# Reading the interface of a helical minibinder

The target is a putative toxin-antitoxin system antitoxin component (TIGR02293 family) from Bacteroidota, or possibly one domain of it: MKSSYPSKENLDFVNDAPTMYYSGNAAIPLNDLTSIQKMQIIKNGISKSYLETLKKATSLDYDSLADALSVTRATLINKKGAQKFSDQISEKIVSLADLYSFGYEVFEDKENFNKWMFLPNQALGGLAPFDIIDNYYGKEEVRNLIGRIAYGVYS

The starting binder has 66 residues: LTKREERMLRRHRRVYEKWTESELKYILKQFAEEGESSFSEAQKAILEMIRELYRRKRRERLARGE

Predicted structure:
């Protein structure tokens, strides 16, 4: 039995689009949510179901997700379905999804952004963007690179 | 290479193995345009891995008669 007792007005992600959330009746990108809204998502806990949807959208395998989230592969795999990750791990998952949400907005092509995350980048000393997102400062640098594409004449 | 760089290379191999011959060729063209004189040792290792994967996919395609 799967009845929901919480209000449907709460922040739920869009089916099969984990970087999009309902805010009221509107679907908006996770990146466009306020910090308070993201805190509410984290405090509610991120389900294994959400993680699997994120994995599919980003085309990442579990080993890559574990690296990006700075957790073990077992930590990710041992949860099932609607089971929720801790607040700490939920925050890491939302942080990763937030970065991808921004990249998807800027690139307007999810597959191209997913591949760009693995393209060696001279601004990063030859590392791919994915190689540095296992911490806050690396994610900030990658967000800055994405922002330059949004406002620059990059190819 | 450091252990961190070796794990990075293994991750890149898992990703690039799923990419098409054409996509790998595109990356190699981008590296050729940038020149290799400024590449780190880790970047050179990634480039060589991409070359190896490209050649393998090309051989497999030719073996299928495509």
């Amino acid at each position: 039995m799967k009845s929901s007792y919480p209000s449907k007005e709460n922040l739920d992600f869009v089916n099969d689009a984990p970087t999009m959330y309902y805010s009221g009746n509107a679907a908006i990108p996770l990146n466009d949510l306020t910090s308070i809204q993201k805190m509410q998502i984290i405090k509610n806990g991120i389900s294994k179901s959400y993680l699997e949807t994120l994995k599919k959208a980003t085309s990442l395998d579990y080993d890559s997700l574990a690296d990006a989230l700075s957790v073990t592969r077992a930590t990710l795999i041992n949860k099932k379905g609607a089971q929720k990750f801790s607040d700490q791990i939920s925050e890491k998952i939302v942080s990763l999804a937030d970065l991808y949400s921004f990249g998807y907005e800027v690139f307007e092509d999810k597959e191209n952004f997913n591949k760009w995350m693995f393209l060696p980048n001279q601004a990063l000393g030859g590392l791919a963007p994915f190689d540095i997102i296992d911490n806050y400062y690396g994610k900030e640098e990658v967000r800055n690179l994405i922002g330059r594409i949004a406002y620059g004449v990059y190819s | 290479l450091t252990k961190r760089e070796e794990r990075m290379l293994r991750r890149h191999r898992r990703v690039y193995e799923k990419w098409t011959e054409s996509e790998l060729k595109y990356i190699l063209k981008q590296f050729a345009e940038e020149g290799e004189s400024s590449f780190s040792e880790a970047q050179k290792a990634i480039l060589e891995m991409i070359r190896e994967l490209y050649r393998r996919k090309r051989r497999e395609r030719l073996a299928r008669g495509e």

The target site has a hydrophobic stretch, Phe118, Leu119 and Pro120, leading into a loop through Gln122, Gly125, Gly126 and Leu127. Its acidic side chains, including Asp61, Asp67, Asp131 and Asp134, pair with arginines on the binder's first helix. All structures here are predicted, and each mutation's effect is inferred from a model's score for the interface, with nothing measured.

Each mutant is compared with the best design so far, called the parent sequence. Mutated positions always belong to the binder.

## Around the target's Leu119 and Pro120

The first mutant has lysine in place of Arg4, valine in place of Ile27 and threonine in place of Glu34, and is far superior by the score. Lys4 only grazes the target's Asp134, where arginine made a salt bridge. Position 27 shifts from the target's Leu119 to Pro120, Thr34 settles against Gln122, and the binder's Tyr26 and Gln30 join in. Better seating of the second helix may explain the gain, though no mutation is isolated. All three are carried forward.

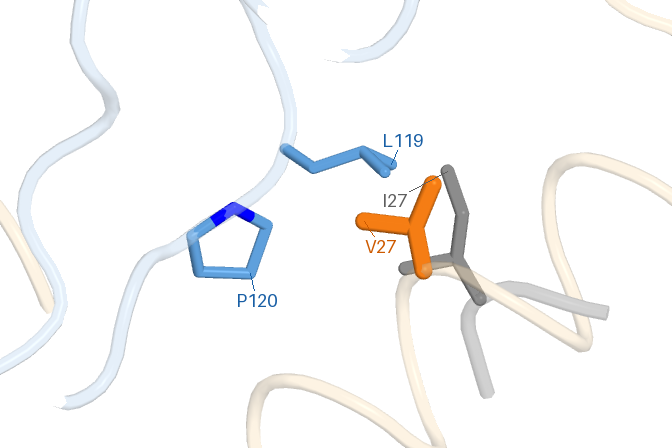
Valine in place of Ile27 near the target's Leu119 and Pro120, with the old side chain gray, the new orange and target residues blue. Here and below, any dashes link polar atoms that lie close in one sampled model; the text goes by what most predictions agree on, which may be fewer bonds.

With tryptophan in place of Phe31, the modelled interface deteriorates. The larger ring still rests on the target's Pro120, but the binder's Trp19 loses Phe118 and its Gln30 loses Pro120, suggesting that the bulk disturbs neighbouring packing.

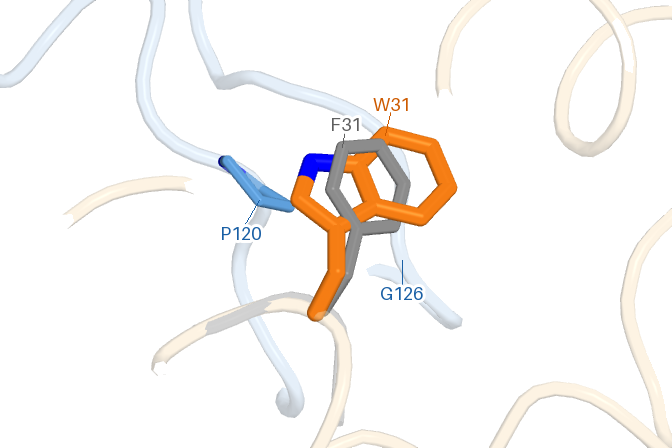
Tryptophan in place of Phe31, with the target's Pro120 and Gly126.

Arginine in place of Glu23 is far inferior by the score. Glutamate formed a salt bridge with the target's Lys115, despite lying near Glu111. The mutant cannot be placed reliably, so repulsion between arginine and Lys115 is only an inference.

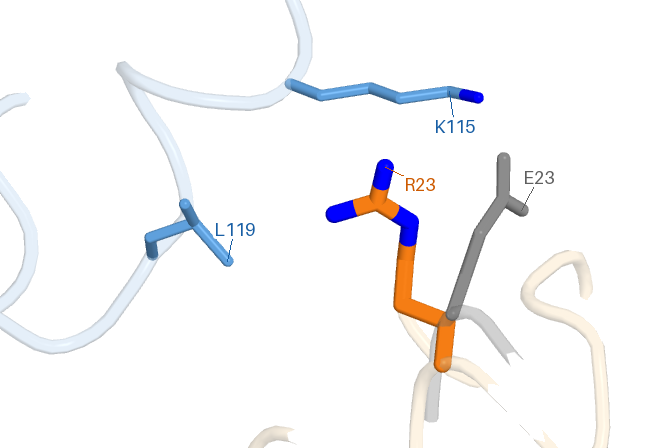
Arginine in place of Glu23, with the target's Lys115 and Leu119.

Lysine in place of Glu17 improves the modelled interface and enters the parent sequence. Neither residue at this first-helix position touches the target steadily, so contacts offer no explanation. A more positive binder may simply suit the acidic site.

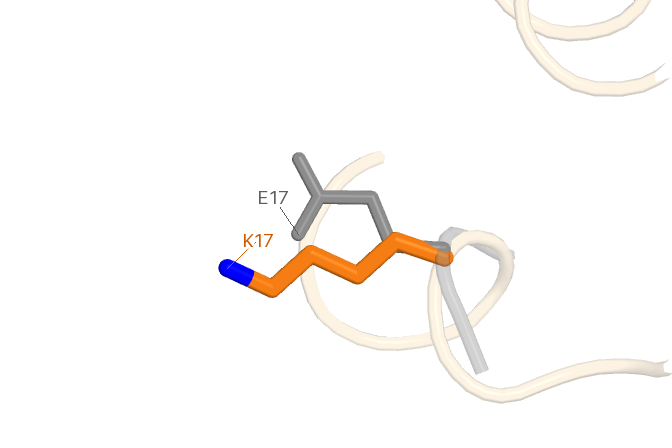
Lysine in place of Glu17, with no target residue near enough to draw.

Valine in place of Phe31 is inferior by the score. It still meets the target's Pro120, and the binder's Phe39 and Gln43 now reach Gly126, but its Trp19, Tyr26 and Gln30 lose contacts along the hydrophobic stretch. The smaller side chain may let the binder settle differently.

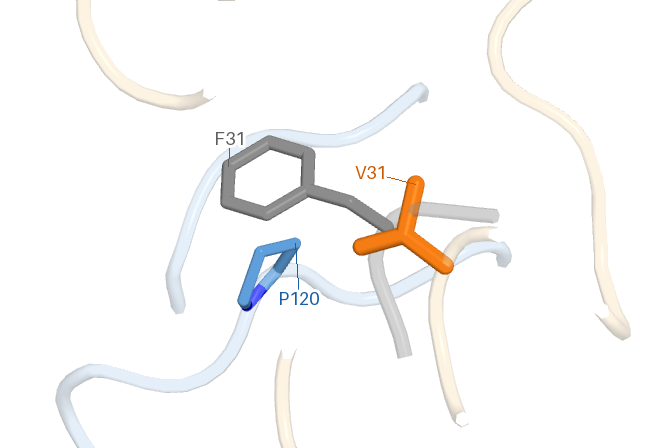
Valine in place of Phe31, beside the target's Pro120.

Combining arginine in place of Lys4 with tryptophan in place of Phe31 makes the modelled interface deteriorate sharply. Arg4 restores the salt bridge to the target's Asp134, and Trp31 stays on Pro120 while the binder's Gln30 again loses it. Tryptophan was already unfavourable alone, but arginine's share is uncertain. Regaining a salt bridge does not ensure a better design.

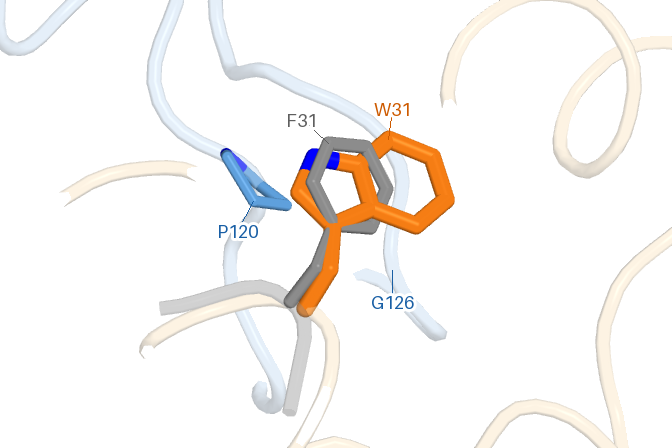
Tryptophan in place of Phe31 in the double mutant, near the target's Pro120 and Gly126.

Tyrosine in place of Phe31 leaves the score about level, so phenylalanine stays. Both lie against the target's Pro120. Set beside tryptophan and valine, this suggests that a single aromatic ring is the size that fits.

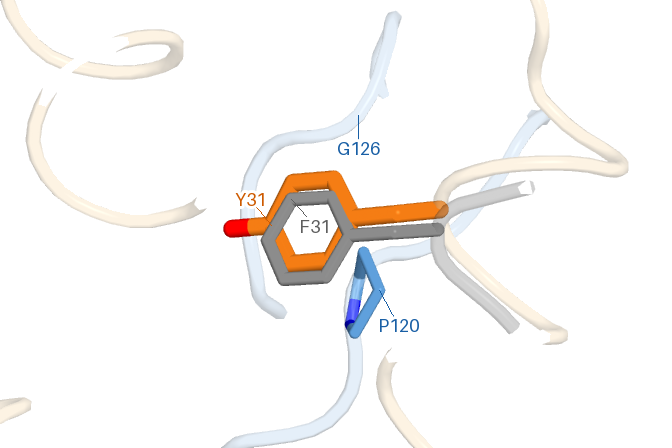
Tyrosine in place of Phe31, with the target's Pro120 and Gly126.

## The glycine loop and the acidic patch

Serine in place of Gln43, on the third helix, makes little difference and is not kept. It preserves the hydrogen bond to the backbone of the target's Gly125. New packing on the glycine loop by the binder's Ser43 and Phe39 may offset contacts lost by its Arg14, Tyr26 and Gln30.

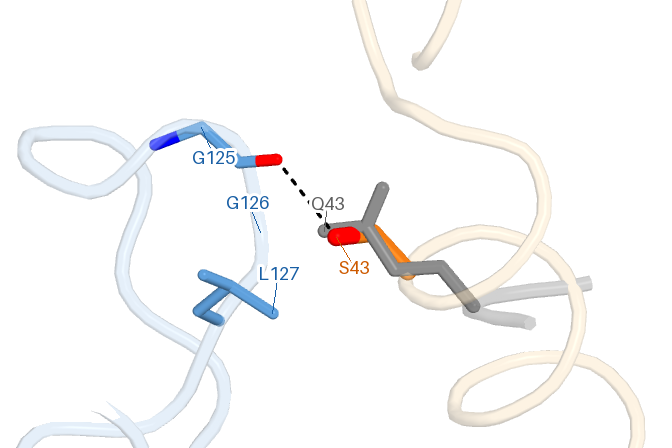
Serine in place of Gln43, beside the target's Gly125, Gly126 and Leu127.

A mutant with glycine in place of Lys4, asparagine in place of Arg11 and leucine in place of Gln43 is far inferior by the score. Arg11 bridged the target's Asp67 and Asp131 while lying against Ser64, Phe118 and Phe130; the short, neutral asparagine offers only a hydrogen bond to Asp67. Gly4 makes no steady contact, and Leu43 trades its hydrogen bond for packing. Losing Arg11 is the likeliest cause, although the effects cannot be separated.

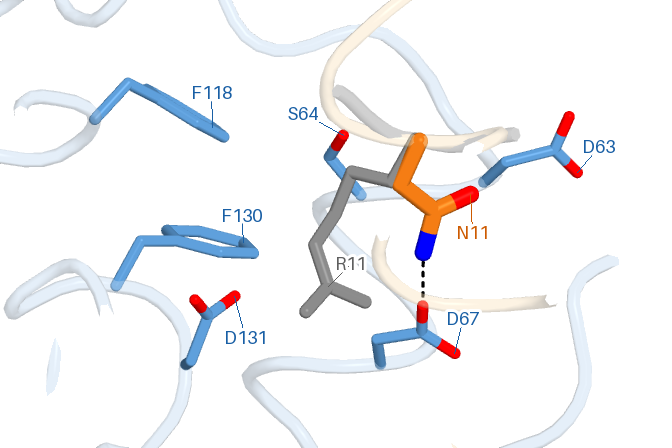
Asparagine in place of Arg11, among target residues including Asp67, Phe118, Phe130 and Asp131.

With lysine in place of Glu33 and alanine in place of Ile50, the modelled interface improves greatly, and both join the parent sequence. Position 33, previously without a steady partner, gains a backbone hydrogen bond to the target's Gln122. The binder's Tyr16 adds packing on Phe118, and its Thr34 on Gly125. Position 50 has no steady target contact before or after. Charge reversal, adjusted helix packing or both could be responsible.

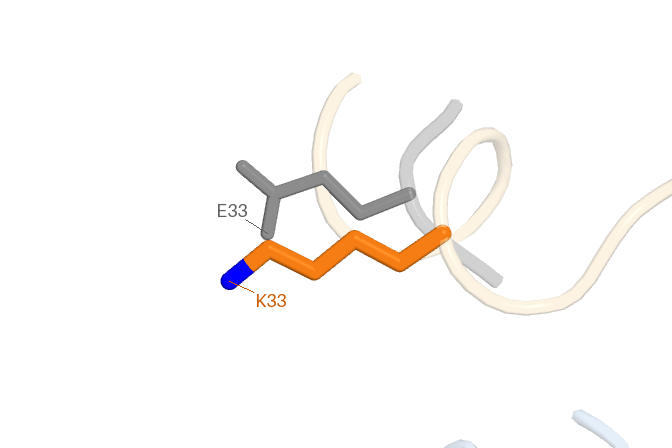
Lysine in place of Glu33, with no target residue close enough to show.

Proline in place of Arg14 is inferior by the score. Arginine paired with the target's Asp61 and leaned on Asp63, whereas proline merely brushes Asp61. Proline also lacks the backbone amide hydrogen that helices use, so it may distort the first helix.

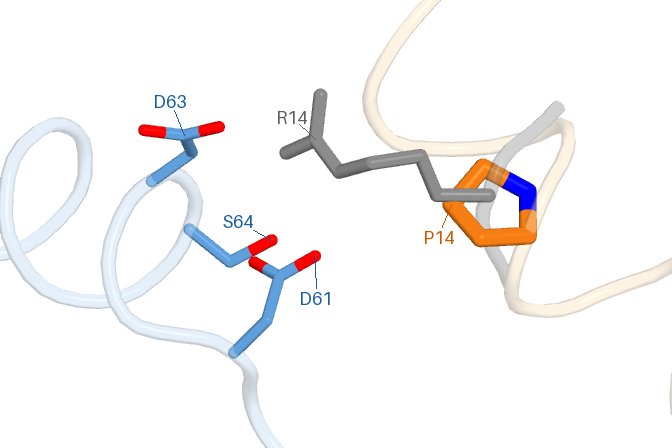
Proline in place of Arg14, with the target's Asp61, Asp63 and Ser64.

Methionine in place of Arg14 leaves the score essentially unchanged and is not adopted. It has no steady target contact, so the salt bridge to Asp61 appears dispensable. Since methionine suits helices, proline's penalty probably arises in the backbone.

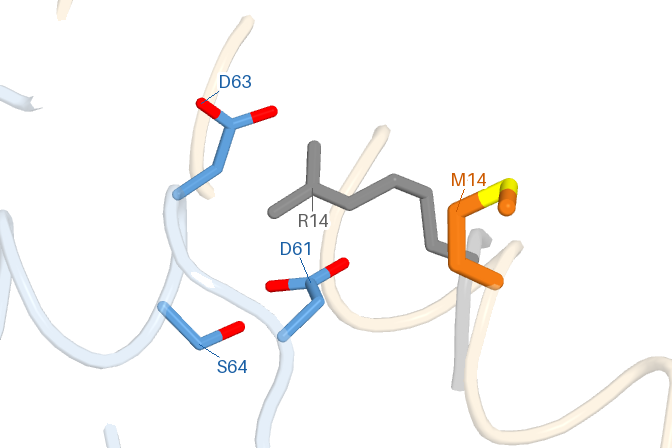
Methionine in place of Arg14, with the target's Asp61, Asp63 and Ser64.

Given glutamate in place of Tyr26, leucine in place of Phe31 and alanine in place of Gln43, the modelled interface deteriorates. Glu26 and Leu31 still touch the target's Leu119 and Pro120, respectively, but without aromatic rings. Ala43 loses the hydrogen bond to Gly125, and the binder's Lys33 loses its bond to Gln122. Any of these mutations could contribute.

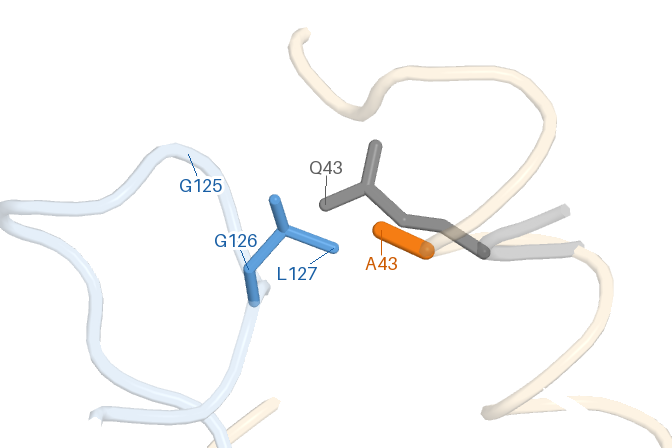
Alanine in place of Gln43, beside the target's Gly125, Gly126 and Leu127.

Lysine in place of Arg14 is on a par with the parent sequence, which stands. Lysine forms salt bridges with the target's Asp63 as well as Asp61, again suggesting that charge pairing here matters little.

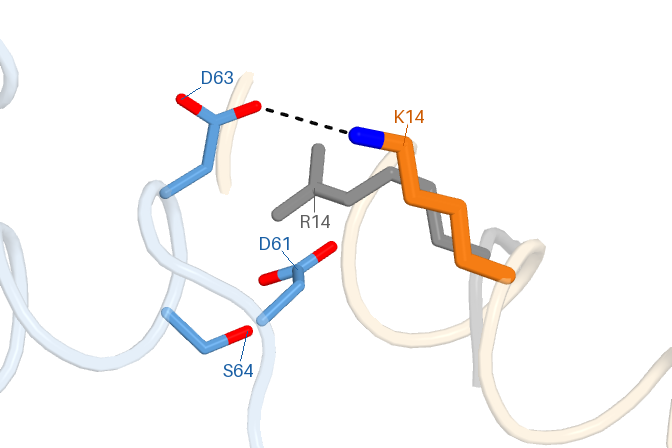
Lysine in place of Arg14, with the target's Asp61, Asp63 and Ser64.

## The target's Phe118 and its neighbours

Phenylalanine in place of Val15 is neutral by the score and is not retained. The ring keeps valine's contact with the target's Phe118 and extends to Ser59 and Leu60, while the binder's Arg11 loses Ser64. There seems to be room here, but no reward for filling it.

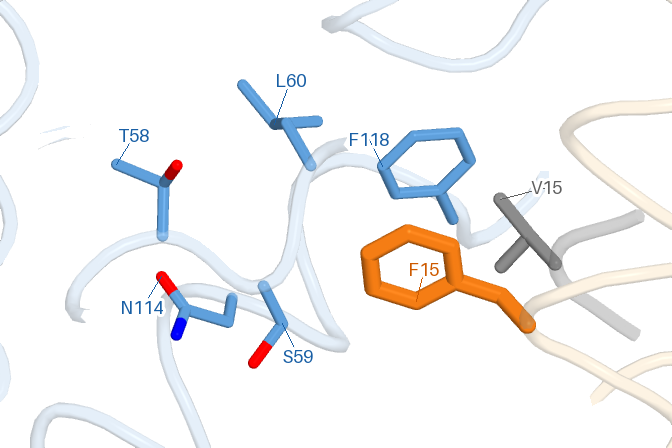
Phenylalanine in place of Val15, among target residues including Ser59, Leu60 and Phe118.

Lysine in place of Val27, together with tyrosine in place of Phe31, is far inferior by the score. Both original residues rested on the target's Pro120, and the mutant has no dependable placement. Because tyrosine alone was tolerated in an earlier parent sequence, suspicion falls on lysine, which would bring a charge into hydrophobic packing.

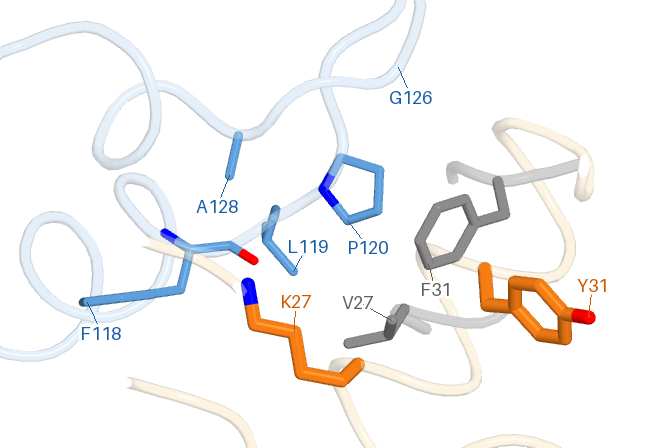
Lysine in place of Val27 and tyrosine in place of Phe31, overlaid on the earlier design's pose near the target's Phe118, Leu119 and Pro120.

With lysine in place of His12, leucine in place of Val15 and phenylalanine in place of Trp19, the modelled interface deteriorates severely. All the original residues touched the target's Phe118; His12 also hydrogen-bonded to Asp131, and Trp19, in a binder loop, covered Lys115 and Leu119. No reliable arrangement emerges for the mutant. The cluster's shape probably matters, but no single mutation can be blamed.

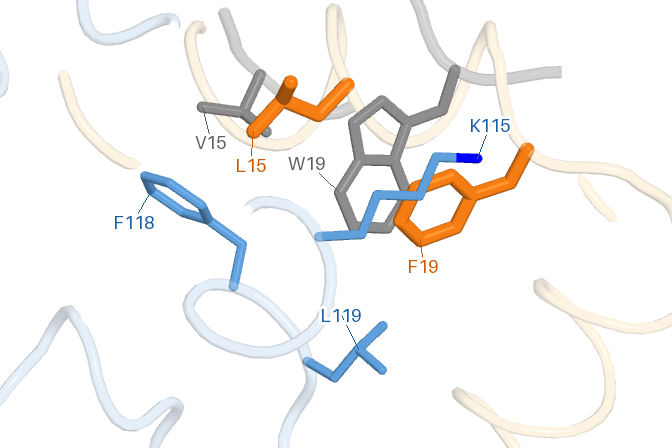
Phenylalanine in place of Trp19 and leucine in place of Val15, with the target's Lys115, Phe118 and Leu119.

## The whole interface

The best design carries Lys4, Lys17, Val27, Lys33, Thr34 and Ala50: LTKKEERMLRRHRRVYKKWTESELKYVLKQFAKTGESSFSEAQKAILEMARELYRRKRRERLARGE

It is far superior to the start by the score, and its interface is predicted with confidence. In this model, Lys4 does form a salt bridge with the target's Asp134.

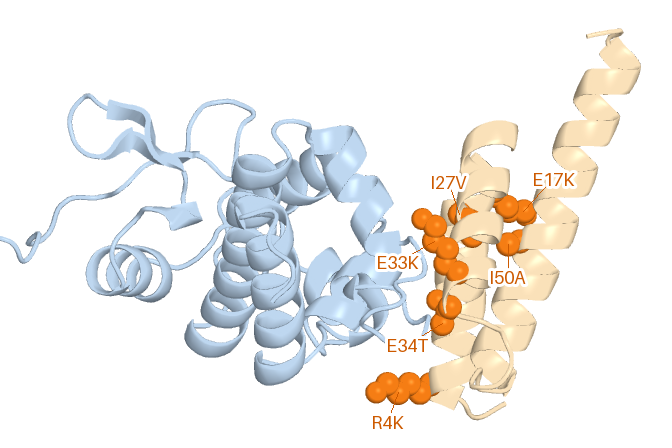
The final complex, with the target pale blue, the binder pale orange and side chains that differ from the start as orange spheres.

The predictions favor a binder that covers the target's hydrophobic stretch and meets its aspartates with positive charge. On the binder, that means a long, basic Arg11 between Asp67 and Asp131, with His12, Val15, Tyr16 and Trp19 around Phe118. The second helix does best with an acidic residue at 23 facing Lys115, Tyr26 on Leu119, and a compact hydrophobic residue at 27 plus phenylalanine or tyrosine at 31 on Pro120. The binder's Lys33, Thr34 and a hydrogen-bonding residue at 43 engage the adjoining target loop.

Binder positions 14 and 15 allow some variety. The predictions disfavor proline at 14, arginine at 23, tryptophan or valine at 31 and, less certainly, a charge at 27 or a short side chain at 11.